A lone phenylalanine, set on a helix among glutamates, is the only aromatic residue at this site on a DUF1284 domain-containing protein. A leucine and a methionine add nonpolar surface to an otherwise largely acidic patch. The binder is an antibody Fv. All structures and binding effects described here are computed, and none has been tested by experiment.

The target sequence is: MSRLRGHHLICLNFFKGEGYSEDFVENLRRVVSDSEIEVVFGADDVCERCPYLKDGVCSYSESAEEEVTELDQMAYRLLSTYPGQRTTWHEVKEKLPEIMRTWKEFACSECDWKTVCEEHEEWKKY

The starting design is: VH: QVQLVQSGAEVKKPGASVKVSCKAFGYEFDVFAMHWVRQAPGQGLEWVGWIRPFTGYTRYAQKFQGRVTMTRDTSISTAYMELSRLRSDDTAVYYCARGPFPGRGKGSSWGQGTMVTVSS VL: DIQMTQSPSSVSASVGDRVTIACQASQYIRRRLNWYQQRPGKAPQLLIYKATNLRSGVPSRFSGSGSGTDFTLTINSLQPEDFATYYCQQSDRDSSTFGGGTKLEIK

Computed backbone of the complex, before any changes:
Amino acid sequence: MSRLRGHHLICLNFFKGEGYSEDFVENLRRVVSDSEIEVVFGADDVCERCPYLKDGVCSYSESAEEEVTELDQMAYRLLSTYPGQRTTWHEVKEKLPEIMRTWKEFACSECDWKTVCEEHEEWKKY
Amino acid sequence: QVQLVQSGAEVKKPGASVKVSCKAFGYEFDVFAMHWVRQAPGQGLEWVGWIRPFTGYTRYAQKFQGRVTMTRDTSISTAYMELSRLRSDDTAVYYCARGPFPGRGKGSSWGQGTMVTVSS
Amino acid sequence: DIQMTQSPSSVSASVGDRVTIACQASQYIRRRLNWYQQRPGKAPQLLIYKATNLRSGVPSRFSGSGSGTDFTLTINSLQPEDFATYYCQQSDRDSSTFGGGTKLEIK
Repeated sequence: MSRLRGHHLICLNFFKGEGYSEDFVENLRRVVSDSEIEVVFGADDVCERCPYLKDGVCSYSESAEEEVTELDQMAYRLLSTYPGQRTTWHEVKEKLPEIMRTWKEFACSECDWKTVCEEHEEWKKY
Repeated sequence: QVQLVQSGAEVKKPGASVKVSCKAFGYEFDVFAMHWVRQAPGQGLEWVGWIRPFTGYTRYAQKFQGRVTMTRDTSISTAYMELSRLRSDDTAVYYCARGPFPGRGKGSSWGQGTMVTVSS
Repeated sequence: DIQMTQSPSSVSASVGDRVTIACQASQYIRRRLNWYQQRPGKAPQLLIYKATNLRSGVPSRFSGSGSGTDFTLTINSLQPEDFATYYCQQSDRDSSTFGGGTKLEIK
């Protein structure tokens, strides 16, 4: 069972084998193949292999952890889930049609990874 | 239609503060950042900062750090910008604008502007 | 804060001319660049977003190009309504910065 923070529940549906490093990408493949999810707060199983994880927080930019925490909070609201709950990729995918218009505006519009995600067939659907 | 309606013109003396409001209509107020931009008479556009209404998080241009405070009241879909210790060179039209990413199409994403005049 | 240097500060041109306006960022900003048109007494209006994409309703005589640090707005075959001031703007989740503006005047 993978432990995932809010924005990873949404964004990893559009994973195309790209990321910060080879170790990070290999971990992502493992995480997305695990059907069982525990929703968590803060650094998760994806963050564990991220080169930007420093002292339990994201250091991608000066404001990165604040930014990702806001994304997580919106993801919990959109997915109607909370840290400590269990879910599955199937249940998350069922909610994407309802939430993706809002998520694209809130999160994707200024995301550094948008050019990668927008080539994904599932992302294009919404 | 997206519409942003700002409070009226203000005349202030140096050293005072001003608080400008921006009421949003026609969209989900929580979802989009609200930017504040000013323009001194005959001058260019100057970004002041943004607020993200969902969390209340803010960012300010370095020039305004320590003098500007942005807040919001989500129950009435209204954003506020307060600028303190006013100087004559703060005389400008102050605009609110919904987020700088591609707009959702129809209607204005900028408020009508609020003239703030600082004079002794 | 990222600095945006816009040139020229003004340009005189005639109806039918082609005009280019340049914008340079102090840092790599990918394609996070917008172009605005502002007519006197009006709020700015978005023309181009993400460096190259025309906003719906903007005439095809406007085009944007560039990525990274160097960007260009081109107006082909100027019309009377195009005489205005143009601003570039970078924007990300941390900050936003406008260029100094380019005033396009009738010759």

Numbering runs sequentially along each chain and follows no antibody scheme. Binder residues are marked heavy or light, and all others belong to the target. Each mutant is made from, and compared with, the best design so far, called the baseline.

Changing heavy R to Y at position 52 and heavy Y to H at position 57 is predicted to be severely damaging. In the baseline, both CDR-H2 residues lie against target E70, heavy R52 forming a salt bridge with it and heavy Y57 also reaching E66. The mutant cannot be placed reliably on the target. Losing a positive charge beside a glutamate is a plausible cause, though the two substitutions cannot be separated.

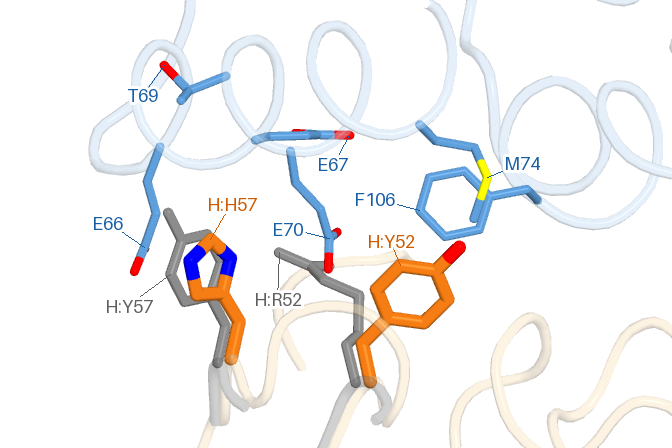
Heavy R to Y at position 52 and Y to H at position 57, overlaid on the baseline pose near E66 and E70, with old side chains gray, new ones orange and target residues blue. Throughout, dashed lines are the polar contacts of just the one model drawn; the text follows the consensus of the predictions, so the two can differ.

With heavy F to V at position 54 and light R to N at position 30, predicted affinity decreases sharply. The ring of heavy F54 in CDR-H2 rests on target Q73, M74, R77 and F106, while light R30 in CDR-L1 pairs with D112. No dependable complex emerges. Valine covers less surface and asparagine has no charge, so either loss could matter.

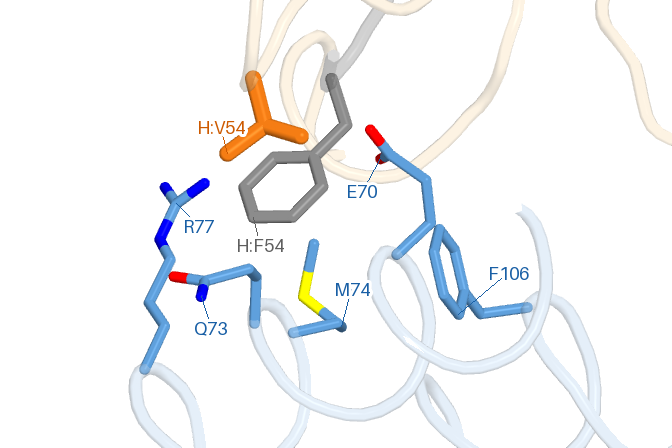
Heavy F to V at position 54, beside target Q73, M74, R77 and F106.

A mutant combining heavy R to K at position 52, heavy F to I at position 54 and light R to Y at position 93 is expected to bind far more weakly. Light R93, in CDR-L3, ordinarily forms salt bridges with target E67 and E70 and a hydrogen bond to the F106 backbone. The new pose is uncertain. The heavy substitutions keep charge and hydrophobicity but alter shape, whereas tyrosine removes a cation from acidic surroundings.

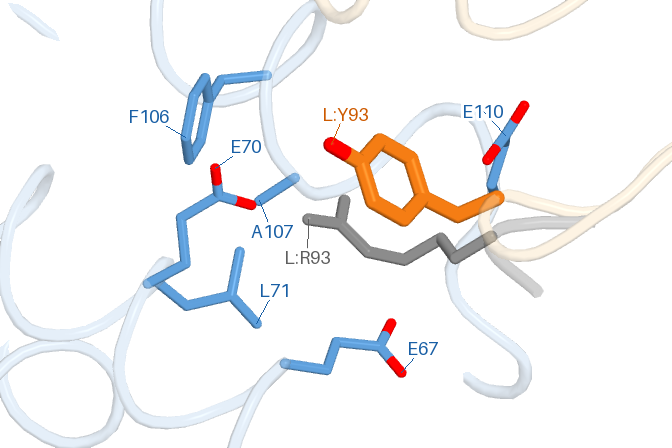
Light R to Y at position 93, overlaid on the baseline pose near target E67, E70, F106 and E110.

Heavy E to H at position 28 is predicted to be damaging. This CDR-H1 glutamate only grazes target T102, and the mutant has no well-defined pose. So marginal a contact does not explain the result.

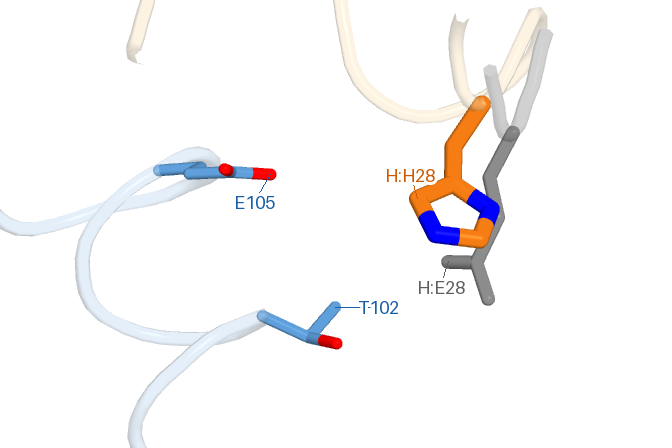
Heavy E to H at position 28, with target T102 and E105.

When heavy R to T at position 59 accompanies heavy R to W at position 104 and light S to G at position 91, predicted affinity decreases. Heavy R59 in CDR-H2 hydrogen-bonds to target S63 and pairs with E66. Heavy R104 in CDR-H3 sits near the like charge of target R101, and light S91 brushes E110. The mutant's placement is unresolved, but any relief of repulsion seems insufficient to offset what is lost.

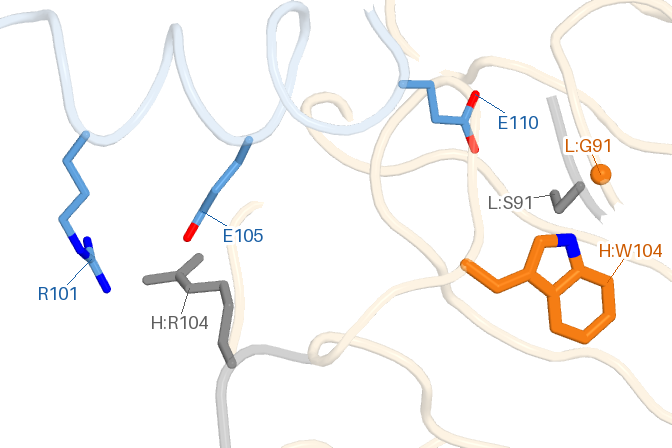
Heavy R to W at position 104 and light S to G at position 91, overlaid on the baseline pose near target R101, E105 and E110.

On its own, heavy R to S at position 59 lowers predicted affinity. No reliable pose results, but serine is neutral and probably too short to reach target S63 and E66. This suggests that removing the same arginine contributes to the preceding mutant's decline.

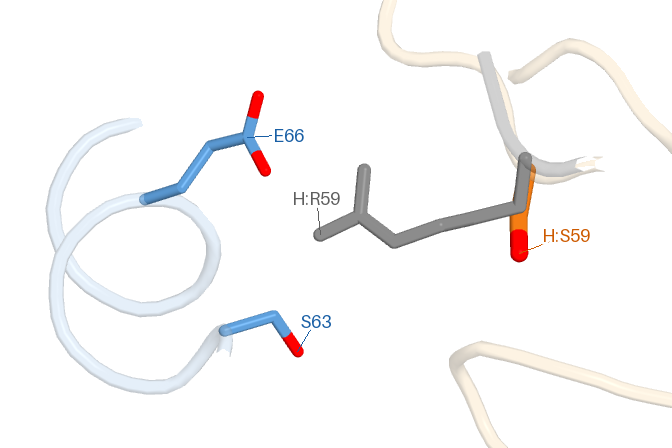
Heavy R to S at position 59, overlaid on the baseline pose beside target S63 and E66.

Heavy F to K at position 32, F to K at position 54 and R to Y at position 104 are together predicted to be highly damaging. Heavy F32 in CDR-H1 lies against target E105, and heavy F54 covers the patch around M74. Where the lysines would sit is unclear. Extra positive charge, even against an acidic target, may be a poor replacement for aromatic packing.

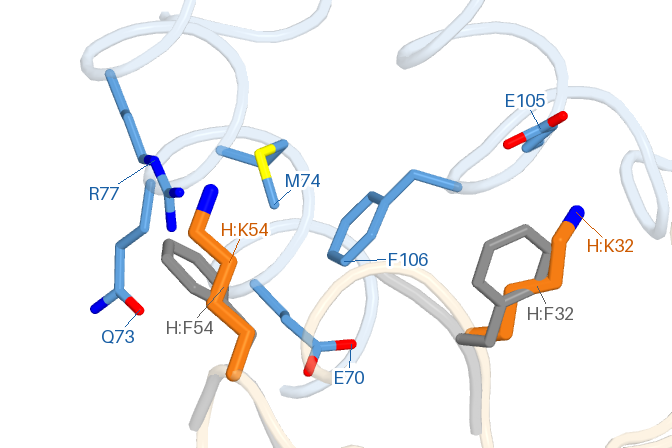
Heavy F to K at positions 32 and 54, overlaid on the baseline pose near target M74, R77, E105 and F106.

Heavy F to Y at position 32 is predicted to be advantageous, and this mutant becomes the baseline. Tyrosine rests against target E105 as phenylalanine does. Its hydroxyl may suit the polar neighborhood while the ring preserves packing, although no new hydrogen bond appears at this stage to account for the gain.

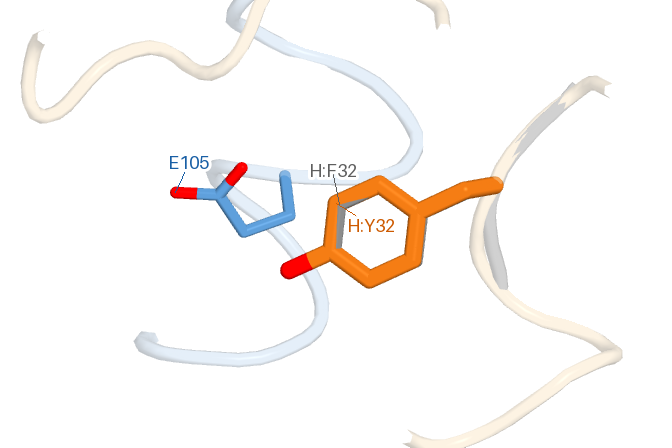
Heavy F to Y at position 32, next to target E105.

Combining heavy D to T at position 30, V to I at position 31 and R to N at position 52 greatly decreases predicted affinity. In the baseline, heavy D30 pairs with target R77, heavy V31 sits against T102 and F106, and heavy R52 pairs with E70. The mutant cannot be positioned with confidence. Replacement of heavy R52 again accompanies a large loss, but its share is unknown.

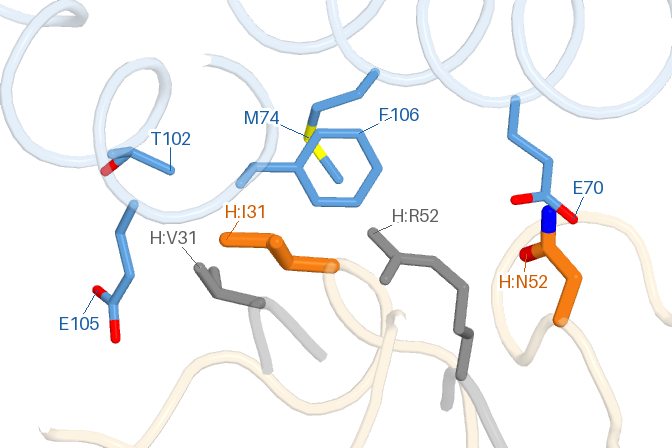
Heavy V to I at position 31 and R to N at position 52, with target E70, T102 and F106.

After heavy G to Y at position 103, predicted affinity decreases. The CDR-H3 glycine skims target E105, whereas tyrosine finds no consistent partner, and the hydrogen bond from light K50 to the S109 backbone disappears. Glycine may permit a loop shape that a bulky residue disfavors.

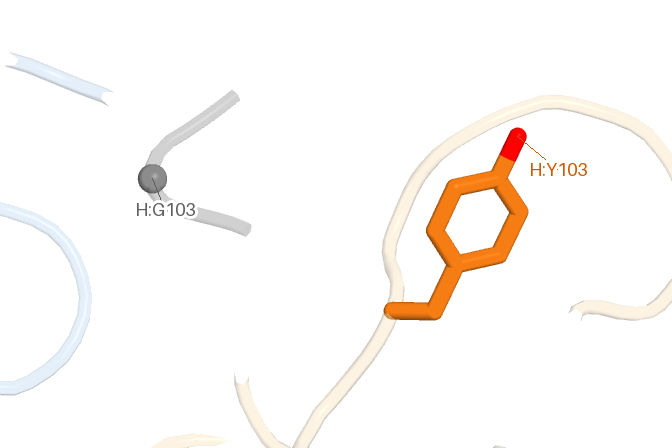
Heavy G to Y at position 103, with the baseline binder overlaid on the new pose and no target residue near enough to draw.

Heavy F to L at position 101 is predicted to be damaging. This CDR-H3 phenylalanine makes only glancing contact with target S109 and E110, and leucine sits more closely against both. Heavy V31 also gains contact with E105 and light R93 a salt bridge with E67, while light K50 loses its bond to S109. The contacts do not readily explain the decline, and closer packing evidently need not mean a better design.

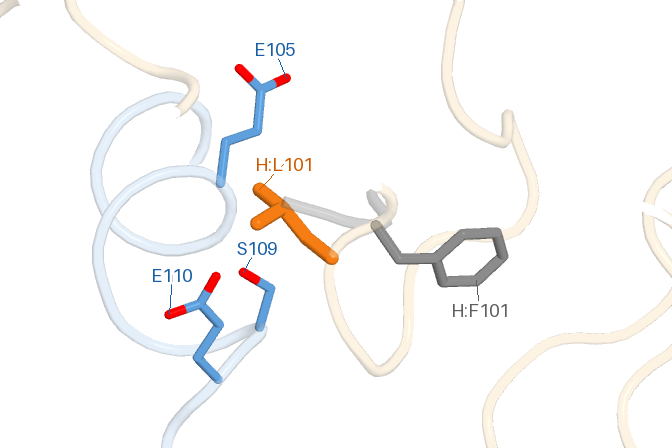
Heavy F to L at position 101, with target E105, S109 and E110.

With heavy Y to R at position 57 and F to T at position 101, predicted affinity increases, and both substitutions enter the baseline. Heavy R57 keeps the packing against target E66 and adds a salt bridge with E70, while heavy T101 remains at the fringe of S109 and E110. Target E105 gains a hydrogen bond from heavy Y32 and contact with heavy V31 and heavy R104. Better charge complementarity is a reasonable explanation, though neither substitution is tested alone.

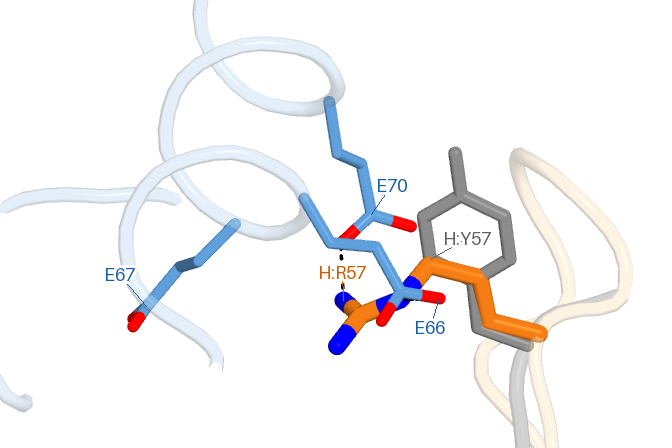
Heavy Y to R at position 57, beside target E66, E67 and E70.

Heavy E to N at position 28, D to L at position 30 and T to F at position 101 are together predicted to be strongly advantageous, and all are carried forward. Heavy N28 still only grazes target T102, and heavy L30 trades the salt bridge with R77 for faint contact with M74, R77 and F106. The restored heavy F101 now occupies a different place, against E67, E70, L71 and F106.

Nearby, heavy R52 gains a salt bridge with E66 as heavy R59 loses its own, heavy F54 exchanges contact with F106 for E70, and heavy P102 meets E67. Heavy R104 no longer lies close to target R101. Covering nonpolar surface with a ring and removing acidic residues from a binder facing an acidic site could both help. Since earlier designs also carry heavy F101, its new seat probably depends on the surrounding substitutions.

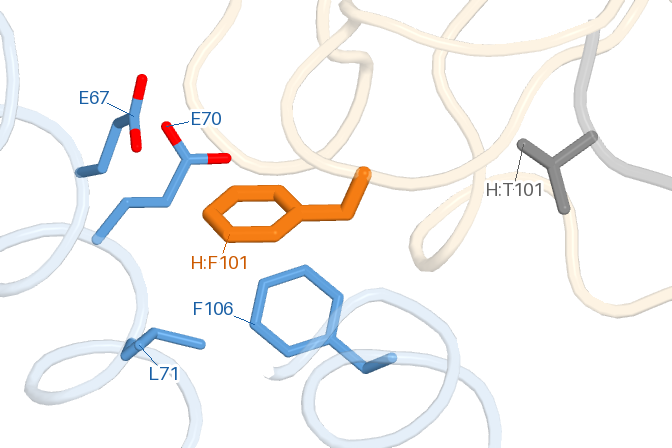
Heavy T to F at position 101, with the baseline binder overlaid on the new pose near target E67, E70, L71 and F106.

For heavy N to R at position 28, heavy F to H at position 101 and light D to Y at position 94, predicted affinity falls steeply. Heavy R28 hydrogen-bonds to target T102 but approaches the positive target R101. Heavy H101 leaves the L71 and F106 patch for E110. Light Y94 rests on S63, giving up the aspartate's hydrogen bond there along with its repulsion from E67. The pose shifts, and although some earlier contacts return, heavy Y32 loses its bond to E105 and heavy R52 its bridge to E66. Vacating the nonpolar patch is one likely contributor.

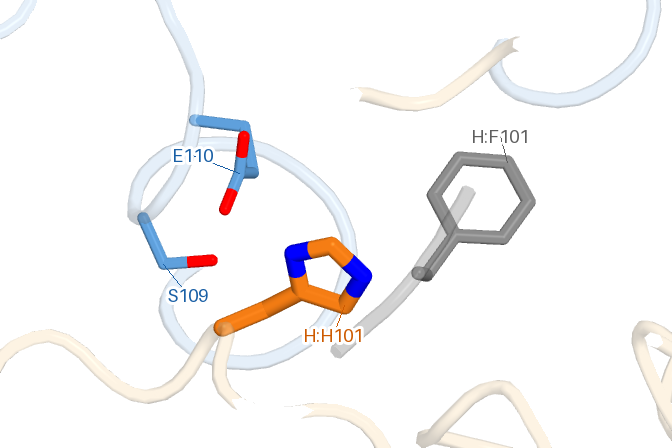
Heavy F to H at position 101, with the baseline binder overlaid on the new pose near target S109 and E110.

Heavy R to Q at position 57 is predicted to be severely damaging. In the current baseline the arginine lies along target E66 and forms a salt bridge with it, whereas the mutant yields no trustworthy pose. Glutamine is long and polar but neutral, so this single substitution points to the value of arginine's charge and reach.

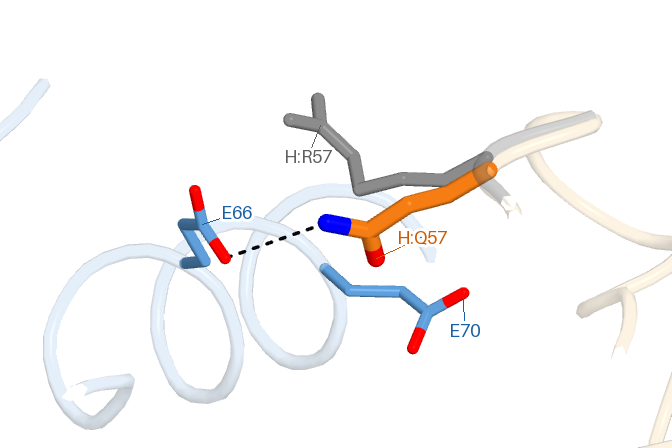
Heavy R to Q at position 57, with target E66 and E70.

Introducing heavy L to Y at position 30, R to T at position 52 and F to W at position 54 brings a large decrease in predicted affinity. Threonine cannot reproduce the salt bridges from heavy R52 to target E66 and E70, and the larger rings may crowd the surface around M74 and R77. The mutant's arrangement is too uncertain to confirm either idea.

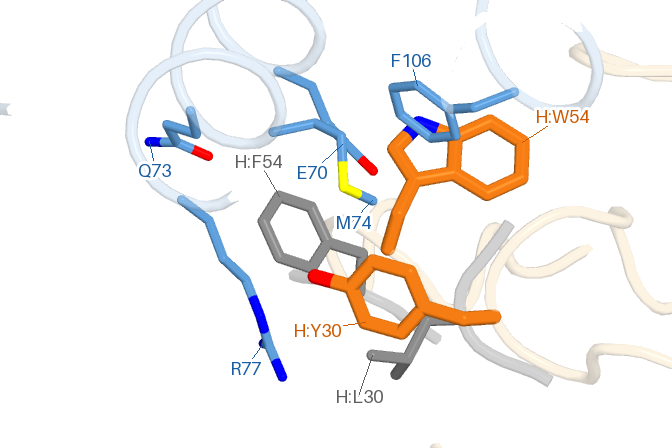
Heavy F to W at position 54 and L to Y at position 30, overlaid on the baseline pose near target Q73, M74, R77 and F106.

Heavy L to T at position 30 with V to I at position 31 is predicted to be very damaging. Heavy T30 keeps a faint contact with target F106 but no longer reaches M74 or R77. Heavy I31 adds T102 to valine's contacts with E105 and F106, and heavy R59 regains its bridge to E66. A poorer nonpolar fit is possible, but these modest changes do not explain the size of the loss.

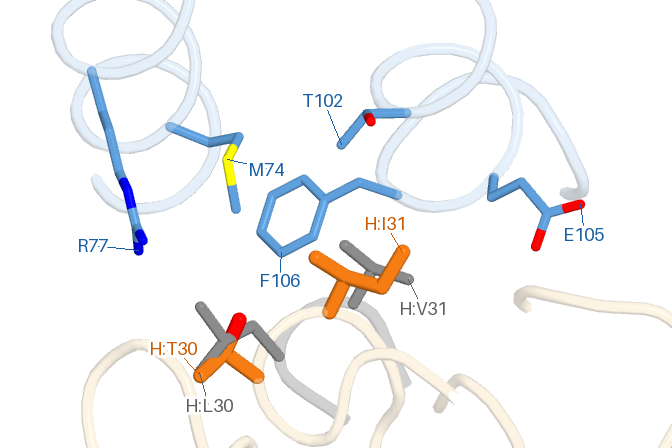
Heavy V to I at position 31 and L to T at position 30, with target M74, R77, T102, E105 and F106.

The best design overall carries heavy E to N at position 28, D to L at position 30, F to Y at position 32 and Y to R at position 57, with the light chain unchanged. Its modeled interface is well defined, and its predicted affinity is far above that of the start.

Its sequence is: VH: QVQLVQSGAEVKKPGASVKVSCKAFGYNFLVYAMHWVRQAPGQGLEWVGWIRPFTGRTRYAQKFQGRVTMTRDTSISTAYMELSRLRSDDTAVYYCARGPFPGRGKGSSWGQGTMVTVSS VL: DIQMTQSPSSVSASVGDRVTIACQASQYIRRRLNWYQQRPGKAPQLLIYKATNLRSGVPSRFSGSGSGTDFTLTINSLQPEDFATYYCQQSDRDSSTFGGGTKLEIK

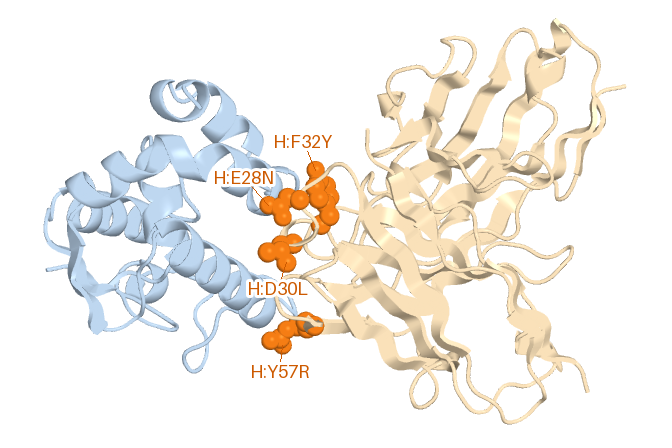
The whole final complex, with the target pale blue, the binder pale orange and side chains that differ from the start shown as orange spheres.

The predictions favor a binder that meets this target's acidic residues with long cationic side chains. Heavy R52 and heavy R57 engage the E66 and E70 pair, supported by a hydrogen bond from heavy T55, while heavy R104, heavy K106 and light R32 pair with E67, E110 and D112, respectively. They also favor rings in particular places: heavy F54 over M74, heavy F101 against L71 and F106, and heavy Y32 bonded to E105. Elsewhere in CDR-H1, the preferred combination is a neutral heavy N28, a nonpolar heavy L30 and a compact heavy V31. On the same modeled evidence, a designer should avoid neutralizing the CDR-H2 arginines or putting a bulky residue in place of heavy G103. Replacing heavy F54 or enlarging heavy V31 also looks unfavorable, although those cautions, like the case for heavy R52, rest on mutants with several substitutions.